# Designing a nanobody against an AraC/XylS-type helix-turn-helix protein

The target is a Bacteroidota protein containing an AraC/XylS-type helix-turn-helix domain, and the sequence used here may cover just one domain. The binder is a 115-residue nanobody.

Target sequence: MTYYQHIVLNLHRRLYPNEDIRARIIQAKRYIDRHYYLALSLDKMASEVFLSKFHFIRIYRKYYGKTPYAYLKEVRLARAKELLRSGMPIKDVCYAVGFDSIPSFTRLYKEWTGTSPGKQMSNSG

Starting nanobody: QVQLQESGGGLVQPGGSLRLSCAASGSIYSIPFMGWYRQPPGKQREWVATIASNGREFYADSVKGRFAISRDNAKNTVYLQMNDLKPEDTAVYYCNALSRPPLSWGQGTQVTVSS

Computed backbone of the complex, before any changes:
């Protein structure tokens, strides 16, 4: 490989970032979508896609516009809404979707939906 | 989209037992919540039990201690073991999965508890 070929190849690598990192971030969102109901830490999520915790948070937010943990909360709250409408009691829904505190779940649910979990159940058909 | 088929209903005396089956047309491994519901005569459909893919079980207070939900991912089947049946348990029983989009309700299986 000539000197000029080496320079061109290095410039190409700088201009077109590794598609592997993009694939890992897409896989991270799929991982959250599939495992939101488990006890997930940022360390666990980052390790599943072979990134450091700091790198994972920064790249995920850059790609998706929100942190991985913010996305996890949104997925959990969306699934909680469906379970509440099915008639499942609030405390069971809270733990089923992966929250560990009923008061915290209630506050987050109301902030996200505008409706308390209790009112959501009574409004279900 | 996965389709669900309920079976195992019948006529039983009070105190008797039945085992309901919910057979899926495809894999249930990735479905985080599978559930049983029932519609008593002249009433709205109500939640009975739910099982998560990690094996956690949830029950309505009216059936707790008498009913047991289980899942067999290898057979793509969810079961409801119903013990100590009471006349109040008379209903059409349905299974469903929490999915997007929501699954249509099936025909259900009739459970009748009478002396």
């Amino acid at each position: 490989m000539t000197y000029y070929q080496h320079i061109v190849l290095n410039l190409h690598r700088r201009l077109y970032p590794n598609e592997d990192i993009r694939a890992r971030i897409i896989q991270a969102k799929r991982y959250i979508d599939r495992h939101y109901y488990l006890a997930l830490s940022l360390d666990k999520m980052a390790s599943e896609v072979f990134l450091s915790k700091f790198h994972f948070i920064r790249i995920y937010r850059k790609y998706y516009g929100k942190t991985p943990y913010a996305y996890l909360k949104e997925v959990r709250l969306a699934r909680a809404k469906e379970l509440l409408r099915s008639g499942m009691p609030i405390k069971d829904v809270c733990y089923a979707v992966g929250f560990d505190s009923i008061p915290s779940f209630t506050r987050l649910y109301k902030e996200w939906t505008g409706t308390s979990p209790g009112k959501q159940m009574s409004n279900s058909g | 989209q996965v389709q669900l088929q309920e079976s195992g209903g019948g006529l039983v005396q009070p105190g008797g037992s039945l085992r309901l089956s919910c057979a899926a047309s495809g894999s249930i491994y990735s479905i985080p919540f599978m559930g049983w519901y029932r519609q008593p005569p002249g009433k709205q459909r109500e939640w009975v039990a739910t099982i998560a893919s990690n094996g956690r079980e949830f029950y309505a207070d009216s059936v707790k201690g008498r009913f047991a939900i289980s899942r067999d991912n290898a057979k793509n089947t969810v079961y409801l073991q119903m013990n100590d049946l009471k006349p109040e348990d008379t209903a059409v029983y349905y299974c469903n999965a929490l999915s997007r989009p929501p699954l249509s309700w099936g025909q259900g299986t009739q459970v009748t508890v009478s002396s």

Residues are numbered sequentially along each chain, not by an antibody scheme. The site on the target comprises the helical residues Asp33, Arg34, Arg79, Glu82, Leu83, Ser86, Asp92, Tyr95, Ala96 and Val97, and the loop residues Tyr36, Tyr37, Leu38, Gly87, Met88 and Pro89. The nanobody meets it with its three variable loops (CDR1 to CDR3) and part of its framework.

All structures and binding effects here are computed estimates that only experiments could confirm. Each mutant is made from the running best, initially the starting nanobody, and compared with it.

## Aromatic and charged contacts across the loops

Q: Binder Phe58, in CDR2, rests against target Met88, Asp92 and Ala96. What does Phe58Ile do?

A: Predicted binding is greatly reduced, and the mutant cannot be placed reliably on the target. Isoleucine is also hydrophobic, so the likely problem is shape: its branched chain cannot cover the same surface as a flat ring.

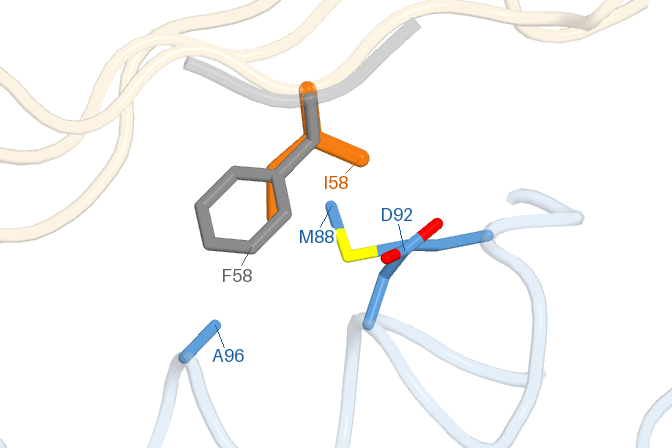
Phe58Ile beside target Met88, Asp92 and Ala96, with the old side chain gray, the new one orange and target residues blue. These views use one predicted model apiece and draw its polar contacts as dashes; only those that persist from model to model count as bonds in the text.

Q: In CDR1, binder Phe33 sits against target Tyr36, Leu83 and Ala96. How does Phe33Tyr fare?

A: The predicted effect is negative, and no dependable bound structure emerges. Tyrosine adds only a hydroxyl, which may be hard to accommodate in these largely nonpolar surroundings.

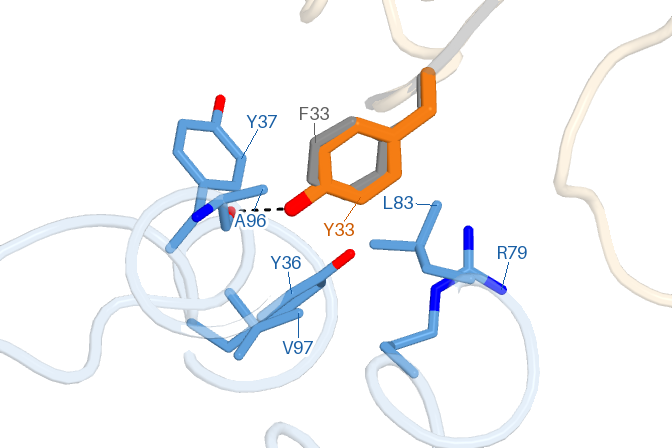
Phe33Tyr with target Tyr36, Tyr37, Arg79, Leu83, Ala96 and Val97.

Q: Binder Arg100, in CDR3, forms a salt bridge with target Glu82 and lies near the like charge of target Arg79. What follows from Arg100Tyr?

A: Predicted binding is sharply reduced. The mutant's position on the target is uncertain, but a neutral ring presumably gives up the salt bridge without supplying a useful replacement.

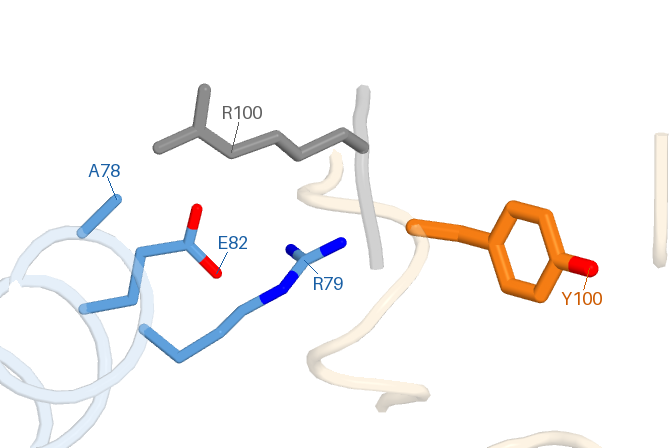
Arg100Tyr with target Ala78, Arg79 and Glu82.

Q: Phe33Gln puts an amide in place of the binder ring that contacts target Tyr36, Leu83 and Ala96. What is the result?

A: The predicted effect is strongly negative, with no trustworthy docking arrangement. A flexible, polar side chain is probably a poor partner for this hydrophobic patch.

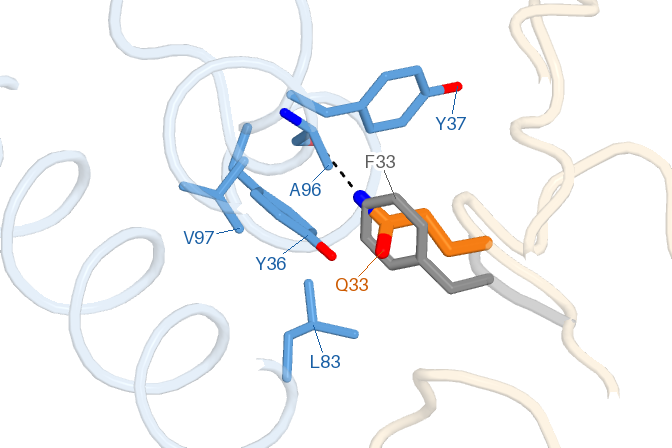
Phe33Gln with target Tyr36, Tyr37, Leu83, Ala96 and Val97.

Q: What happens when Phe58Val replaces the binder ring lying over target Met88, Asp92 and Ala96?

A: Predicted binding is much reduced, and the new contacts cannot be assigned. Valine is shorter than isoleucine and probably also fails to span this surface. The starting nanobody remains the running best.

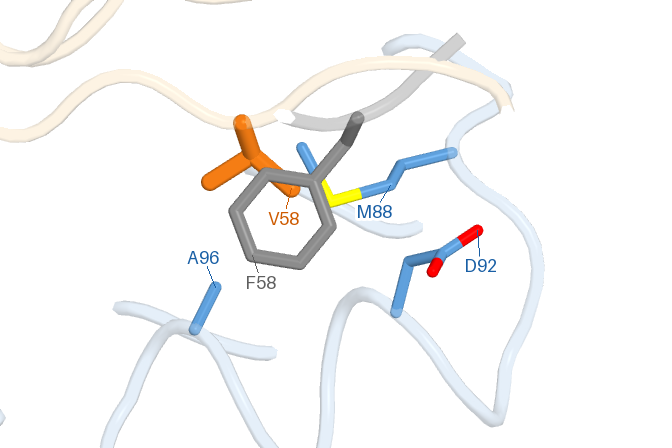
Phe58Val with target Met88, Asp92 and Ala96.

Q: Arg100Glu reverses the charge of the binder residue that pairs with target Glu82 and neighbors target Arg79. How does this mutant compare?

A: Predicted binding is greatly improved, and the mutant becomes the running best. Glu100 itself only grazes target Arg79. Elsewhere, binder Pro101 now lies against that arginine, binder Phe33 gains contact with target Tyr37, and the binder's own framework Tyr37 hydrogen-bonds to target Ser86.

Replacing repulsion from Arg79 with attraction may help the whole interface settle, outweighing the lost salt bridge. Tyrosine also removes the positive charge, so removal alone seems insufficient.

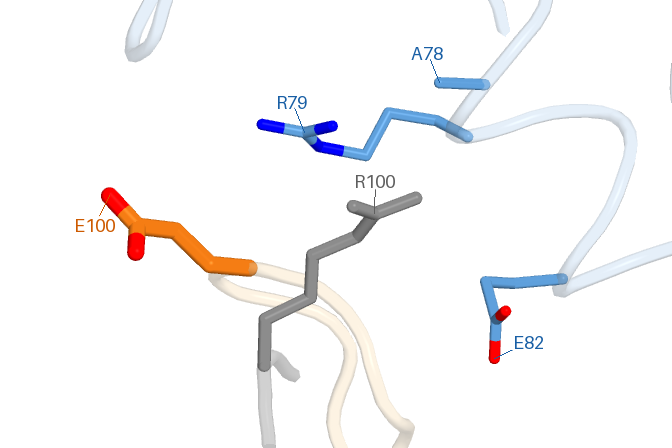
Arg100Glu with target Ala78, Arg79 and Glu82.

## The surface around target Leu83 and Ala96

Q: With Glu100 carried forward, binder Leu98 in CDR3 nestles against target Arg79, Glu82 and Leu83. What does Leu98Trp do?

A: It has a large negative predicted effect and leaves no reliable picture of the complex. The indole ring is probably too bulky for the space that leucine fills against this helix.

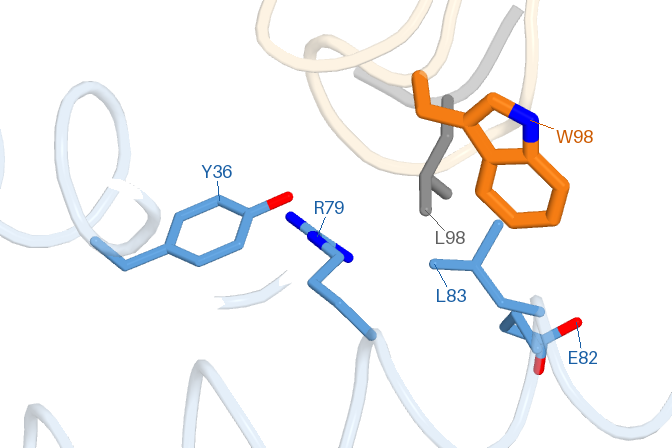
Leu98Trp with target Tyr36, Arg79, Glu82 and Leu83.

Q: Binder Phe33 now touches target Tyr36, Tyr37, Leu83, Ala96 and Val97. How does Phe33Tyr fare in this background?

A: Predicted binding is greatly reduced, and the placement is again uncertain. A loss in both backgrounds suggests a local cause, such as crowding or burial of the hydroxyl without a partner.

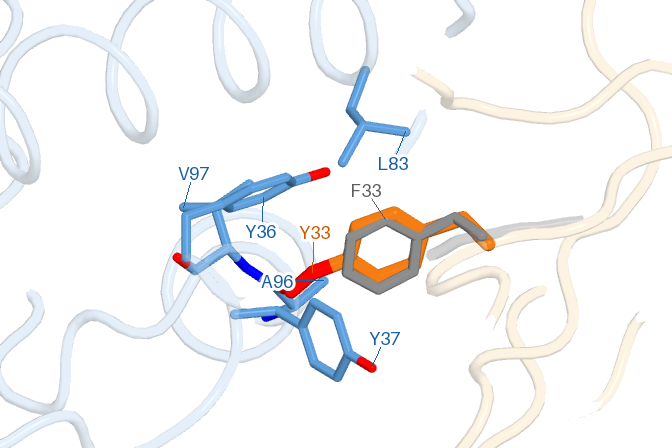
Phe33Tyr with target Tyr36, Tyr37, Leu83, Ala96 and Val97.

Q: Binder Ser99, in CDR3, makes only glancing contact with target Arg79. What comes of Ser99Tyr?

A: The predicted effect is strongly negative. Tyr99 makes a backbone hydrogen bond to target Arg79, so the contacts do not explain the loss. One possibility is that the large ring disturbs the shape of CDR3.

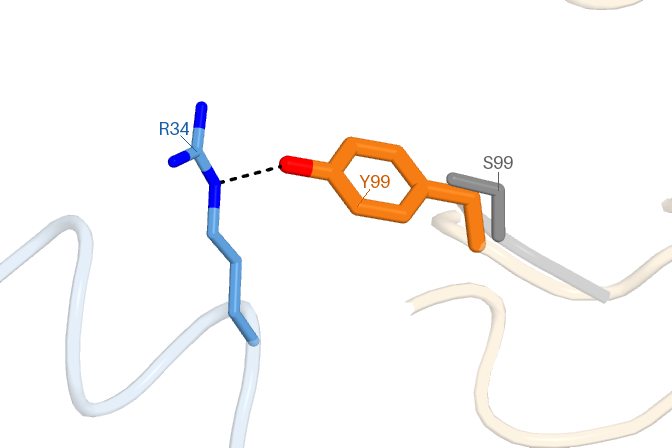
Ser99Tyr with target Arg34.

Q: Binder Phe58 still covers target Met88, Asp92 and Ala96. What does Phe58Thr change?

A: Predicted binding is sharply reduced, with no convincing bound arrangement. Threonine, like isoleucine and valine, branches close to the backbone and lacks a ring. Their shared outcome suggests that phenylalanine's reach and flat face matter here.

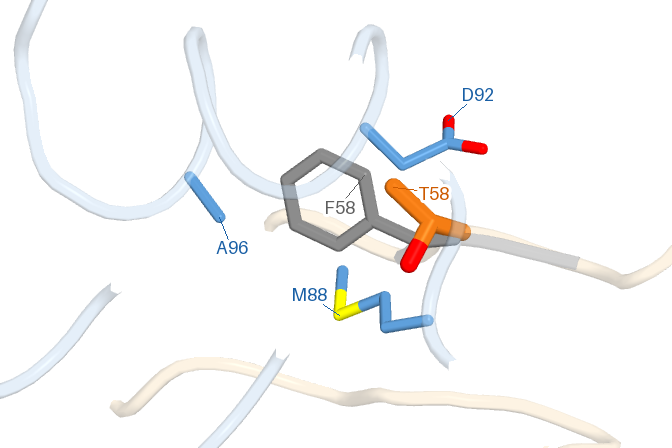
Phe58Thr, with the mutant laid onto the earlier design's pose, beside target Met88, Asp92 and Ala96.

## The CDR3 prolines beside target Arg79 and Glu82

Q: Binder Pro101 leans on target Arg79 and Glu82. What is the effect of Pro101Tyr?

A: The mutation greatly reduces predicted binding. Tyr101 only brushes target Arg79, and although binder Glu100 gains a backbone hydrogen bond to that arginine, binder Asn54 loses contact with target Leu38. A change as far away as CDR2 suggests that the bulky ring shifts how the nanobody sits.

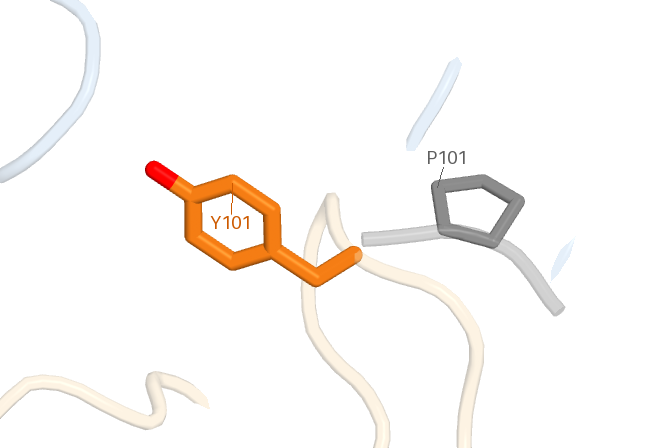
Pro101Tyr, with the old binder laid onto the new pose and no target residue close enough to be drawn.

Q: Pro101Asn offers target Arg79 and Glu82 an amide in place of the binder's proline ring. How does it fare?

A: The predicted effect is large and negative. Asn101 keeps no consistent contact with the target, and binder Phe33, Thr50 and Asn54 part from target Tyr37, Met88 and Leu38, respectively. The disturbance appears to spread across the interface.

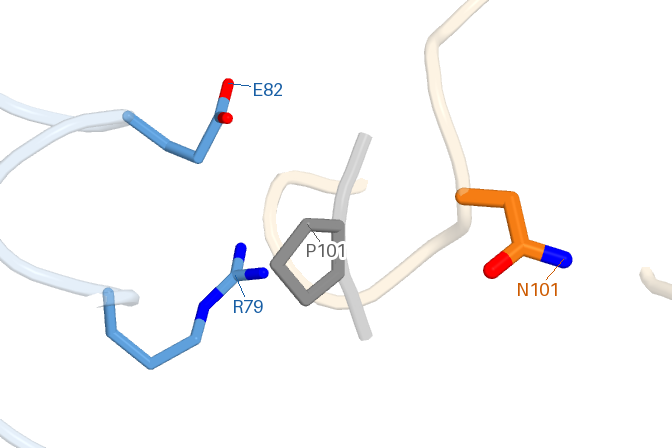
Pro101Asn with target Arg79 and Glu82.

Q: What does Pro101Ser do at the same binder position, against target Arg79 and Glu82?

A: Predicted binding is essentially unchanged, and the running best keeps proline. Ser101 still rests against target Glu82. Proline's rigidity therefore seems dispensable, and small size may be what separates proline and serine from asparagine and tyrosine.

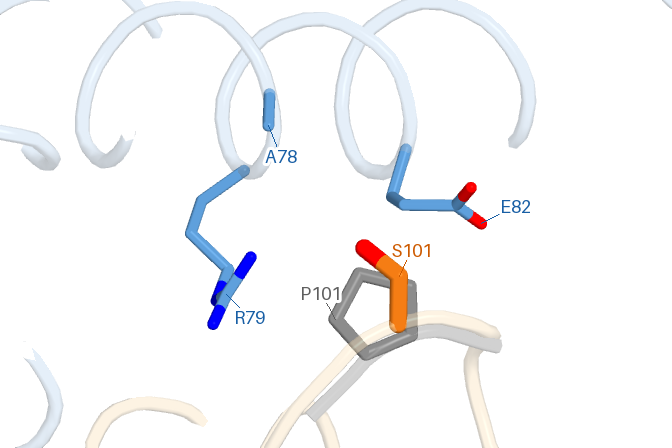
Pro101Ser with target Ala78, Arg79 and Glu82.

Q: The neighboring binder residue, Pro102, just skims target Glu82. What follows from Pro102Gly?

A: The predicted effect is positive, making Arg100Glu/Pro102Gly the running best. Gly102 has only faint contact with target Arg79, but binder Glu100 gains a backbone hydrogen bond to it. Binder Tyr29 also meets target Arg34, and binder Tyr37 meets target Gly87.

In exchange, binder Pro101 loses its packing against target Arg79 and Glu82, and binder Asn54 leaves target Tyr37. Glycine allows backbone angles that proline forbids, so the gain plausibly comes from letting the loop, and with it the nanobody, settle differently.

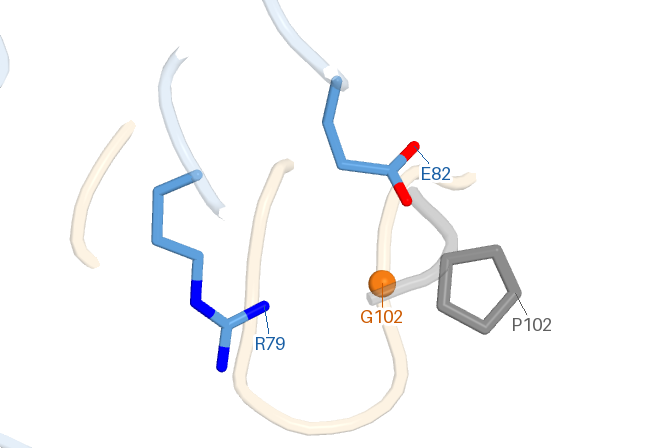
Pro102Gly with target Arg79 and Glu82.

## CDR1 and CDR3 near target Arg34, Tyr36 and Arg79

Q: In the running best, binder Tyr29 of CDR1 lies against target Arg34. What does Tyr29Asp do?

A: Predicted binding is reduced. Despite its complementary charge, Asp29 makes no lasting target contact. Binder Asn54 regains target Tyr37, but binder Glu100 loses its backbone hydrogen bond to target Arg79. Aspartate may simply be too short to reach Arg34.

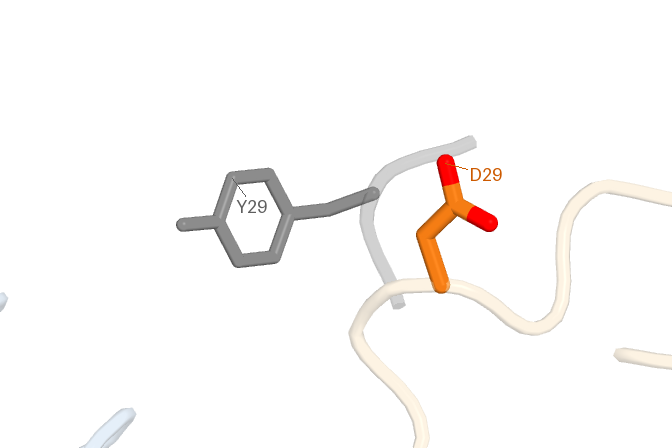
Tyr29Asp, with the old binder laid onto the new pose and no target residue near enough to show.

Q: Tyr29Gln swaps the binder ring on target Arg34 for a neutral amide. What is the outcome?

A: This mutation has a negative predicted effect. Gln29 finds no stable partner on the target, and the backbone bond from binder Glu100 to target Arg79 again disappears. Both replacements suggest that Arg34 is better served by a broad aromatic surface, a common partner for arginine.

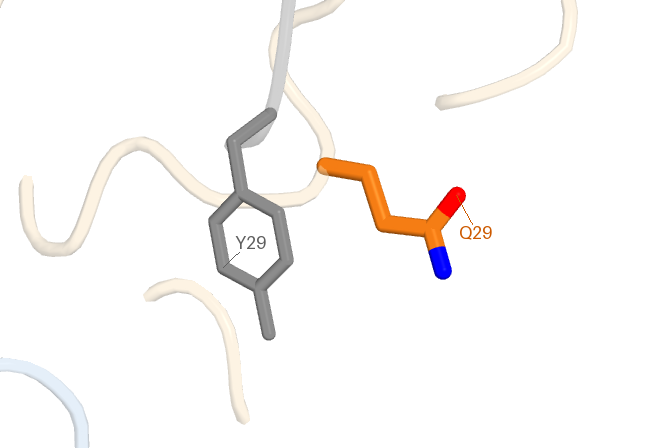
Tyr29Gln, with the old binder laid onto the new pose and no target residue within drawing range.

Q: Binder Ser99 now forms a backbone hydrogen bond to target Arg79. How does Ser99Gly compare?

A: Predicted binding is about unchanged, so serine stays. Gly99 only lightly touches target Arg79, which suggests that neither the hydroxyl nor that hydrogen bond is essential. Taken with Ser99Tyr, this points to a preference for small residues.

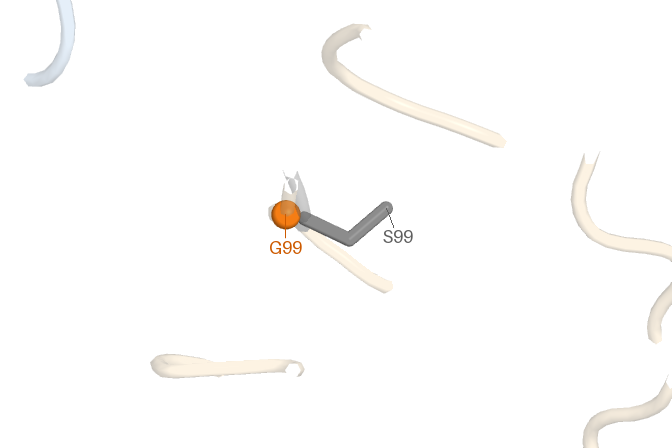
Ser99Gly, with no target residue close enough to be drawn.

Q: Binder Phe33 is set among target Tyr36, Tyr37, Leu83 and Ala96. What happens with Phe33Trp?

A: Predicted binding is greatly reduced. Trp33 hydrogen-bonds to target Tyr36 and still touches target Tyr37 and Ala96, but loses target Leu83, while binder Asn54 loses target Leu38. The larger ring probably fits the patch poorly, at a cost that the new bond does not repay.

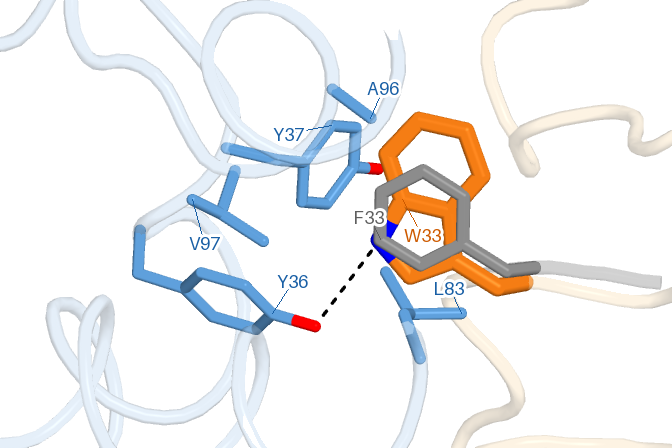
Phe33Trp with target Tyr36, Tyr37, Leu83, Ala96 and Val97.

## The whole interface

The best design overall is Arg100Glu/Pro102Gly. Its predicted binding is greatly improved over the start, and its interface is modelled with confidence.

Final nanobody: QVQLQESGGGLVQPGGSLRLSCAASGSIYSIPFMGWYRQPPGKQREWVATIASNGREFYADSVKGRFAISRDNAKNTVYLQMNDLKPEDTAVYYCNALSEPGLSWGQGTQVTVSS

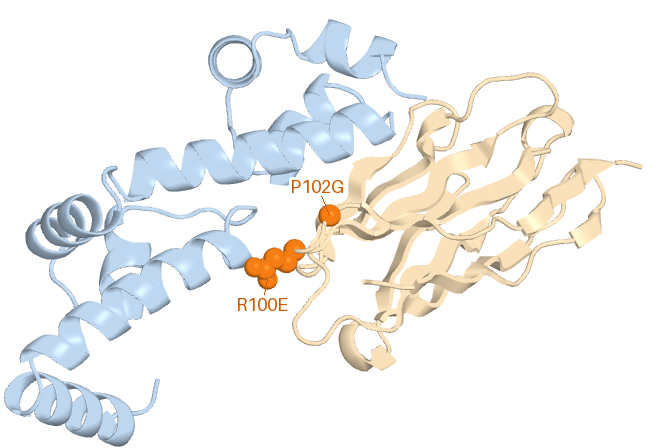
The final complex, with the target pale blue, the binder pale orange and the side chains that differ from the start as orange spheres.

The predictions favor phenylalanine at two binder positions: 33, against target Tyr36, Tyr37, Leu83 and Ala96, and 58, against target Met88, Asp92 and Ala96. They also prefer leucine at binder position 98, beside target Arg79, Glu82 and Leu83, and tyrosine at 29, on target Arg34.

Other binder contacts are present but untested by mutation. Framework Tyr37, Trp47 and Trp105, with Thr50 of CDR2, cover the target from Ser86 to Pro89. Binder Ser53 hydrogen-bonds to target Tyr37, and binder Arg56 to the backbone of target Tyr95.

In CDR3, the predictions favor glutamate at 100 near target Arg79, even though it ends up close to the like charge of target Asp33, along with small residues at 99 and 101 and glycine at 102. They disfavor polar or larger replacements at 33, short branched side chains at 58, aspartate or glutamine at 29, and bulky aromatic rings anywhere from 98 to 101.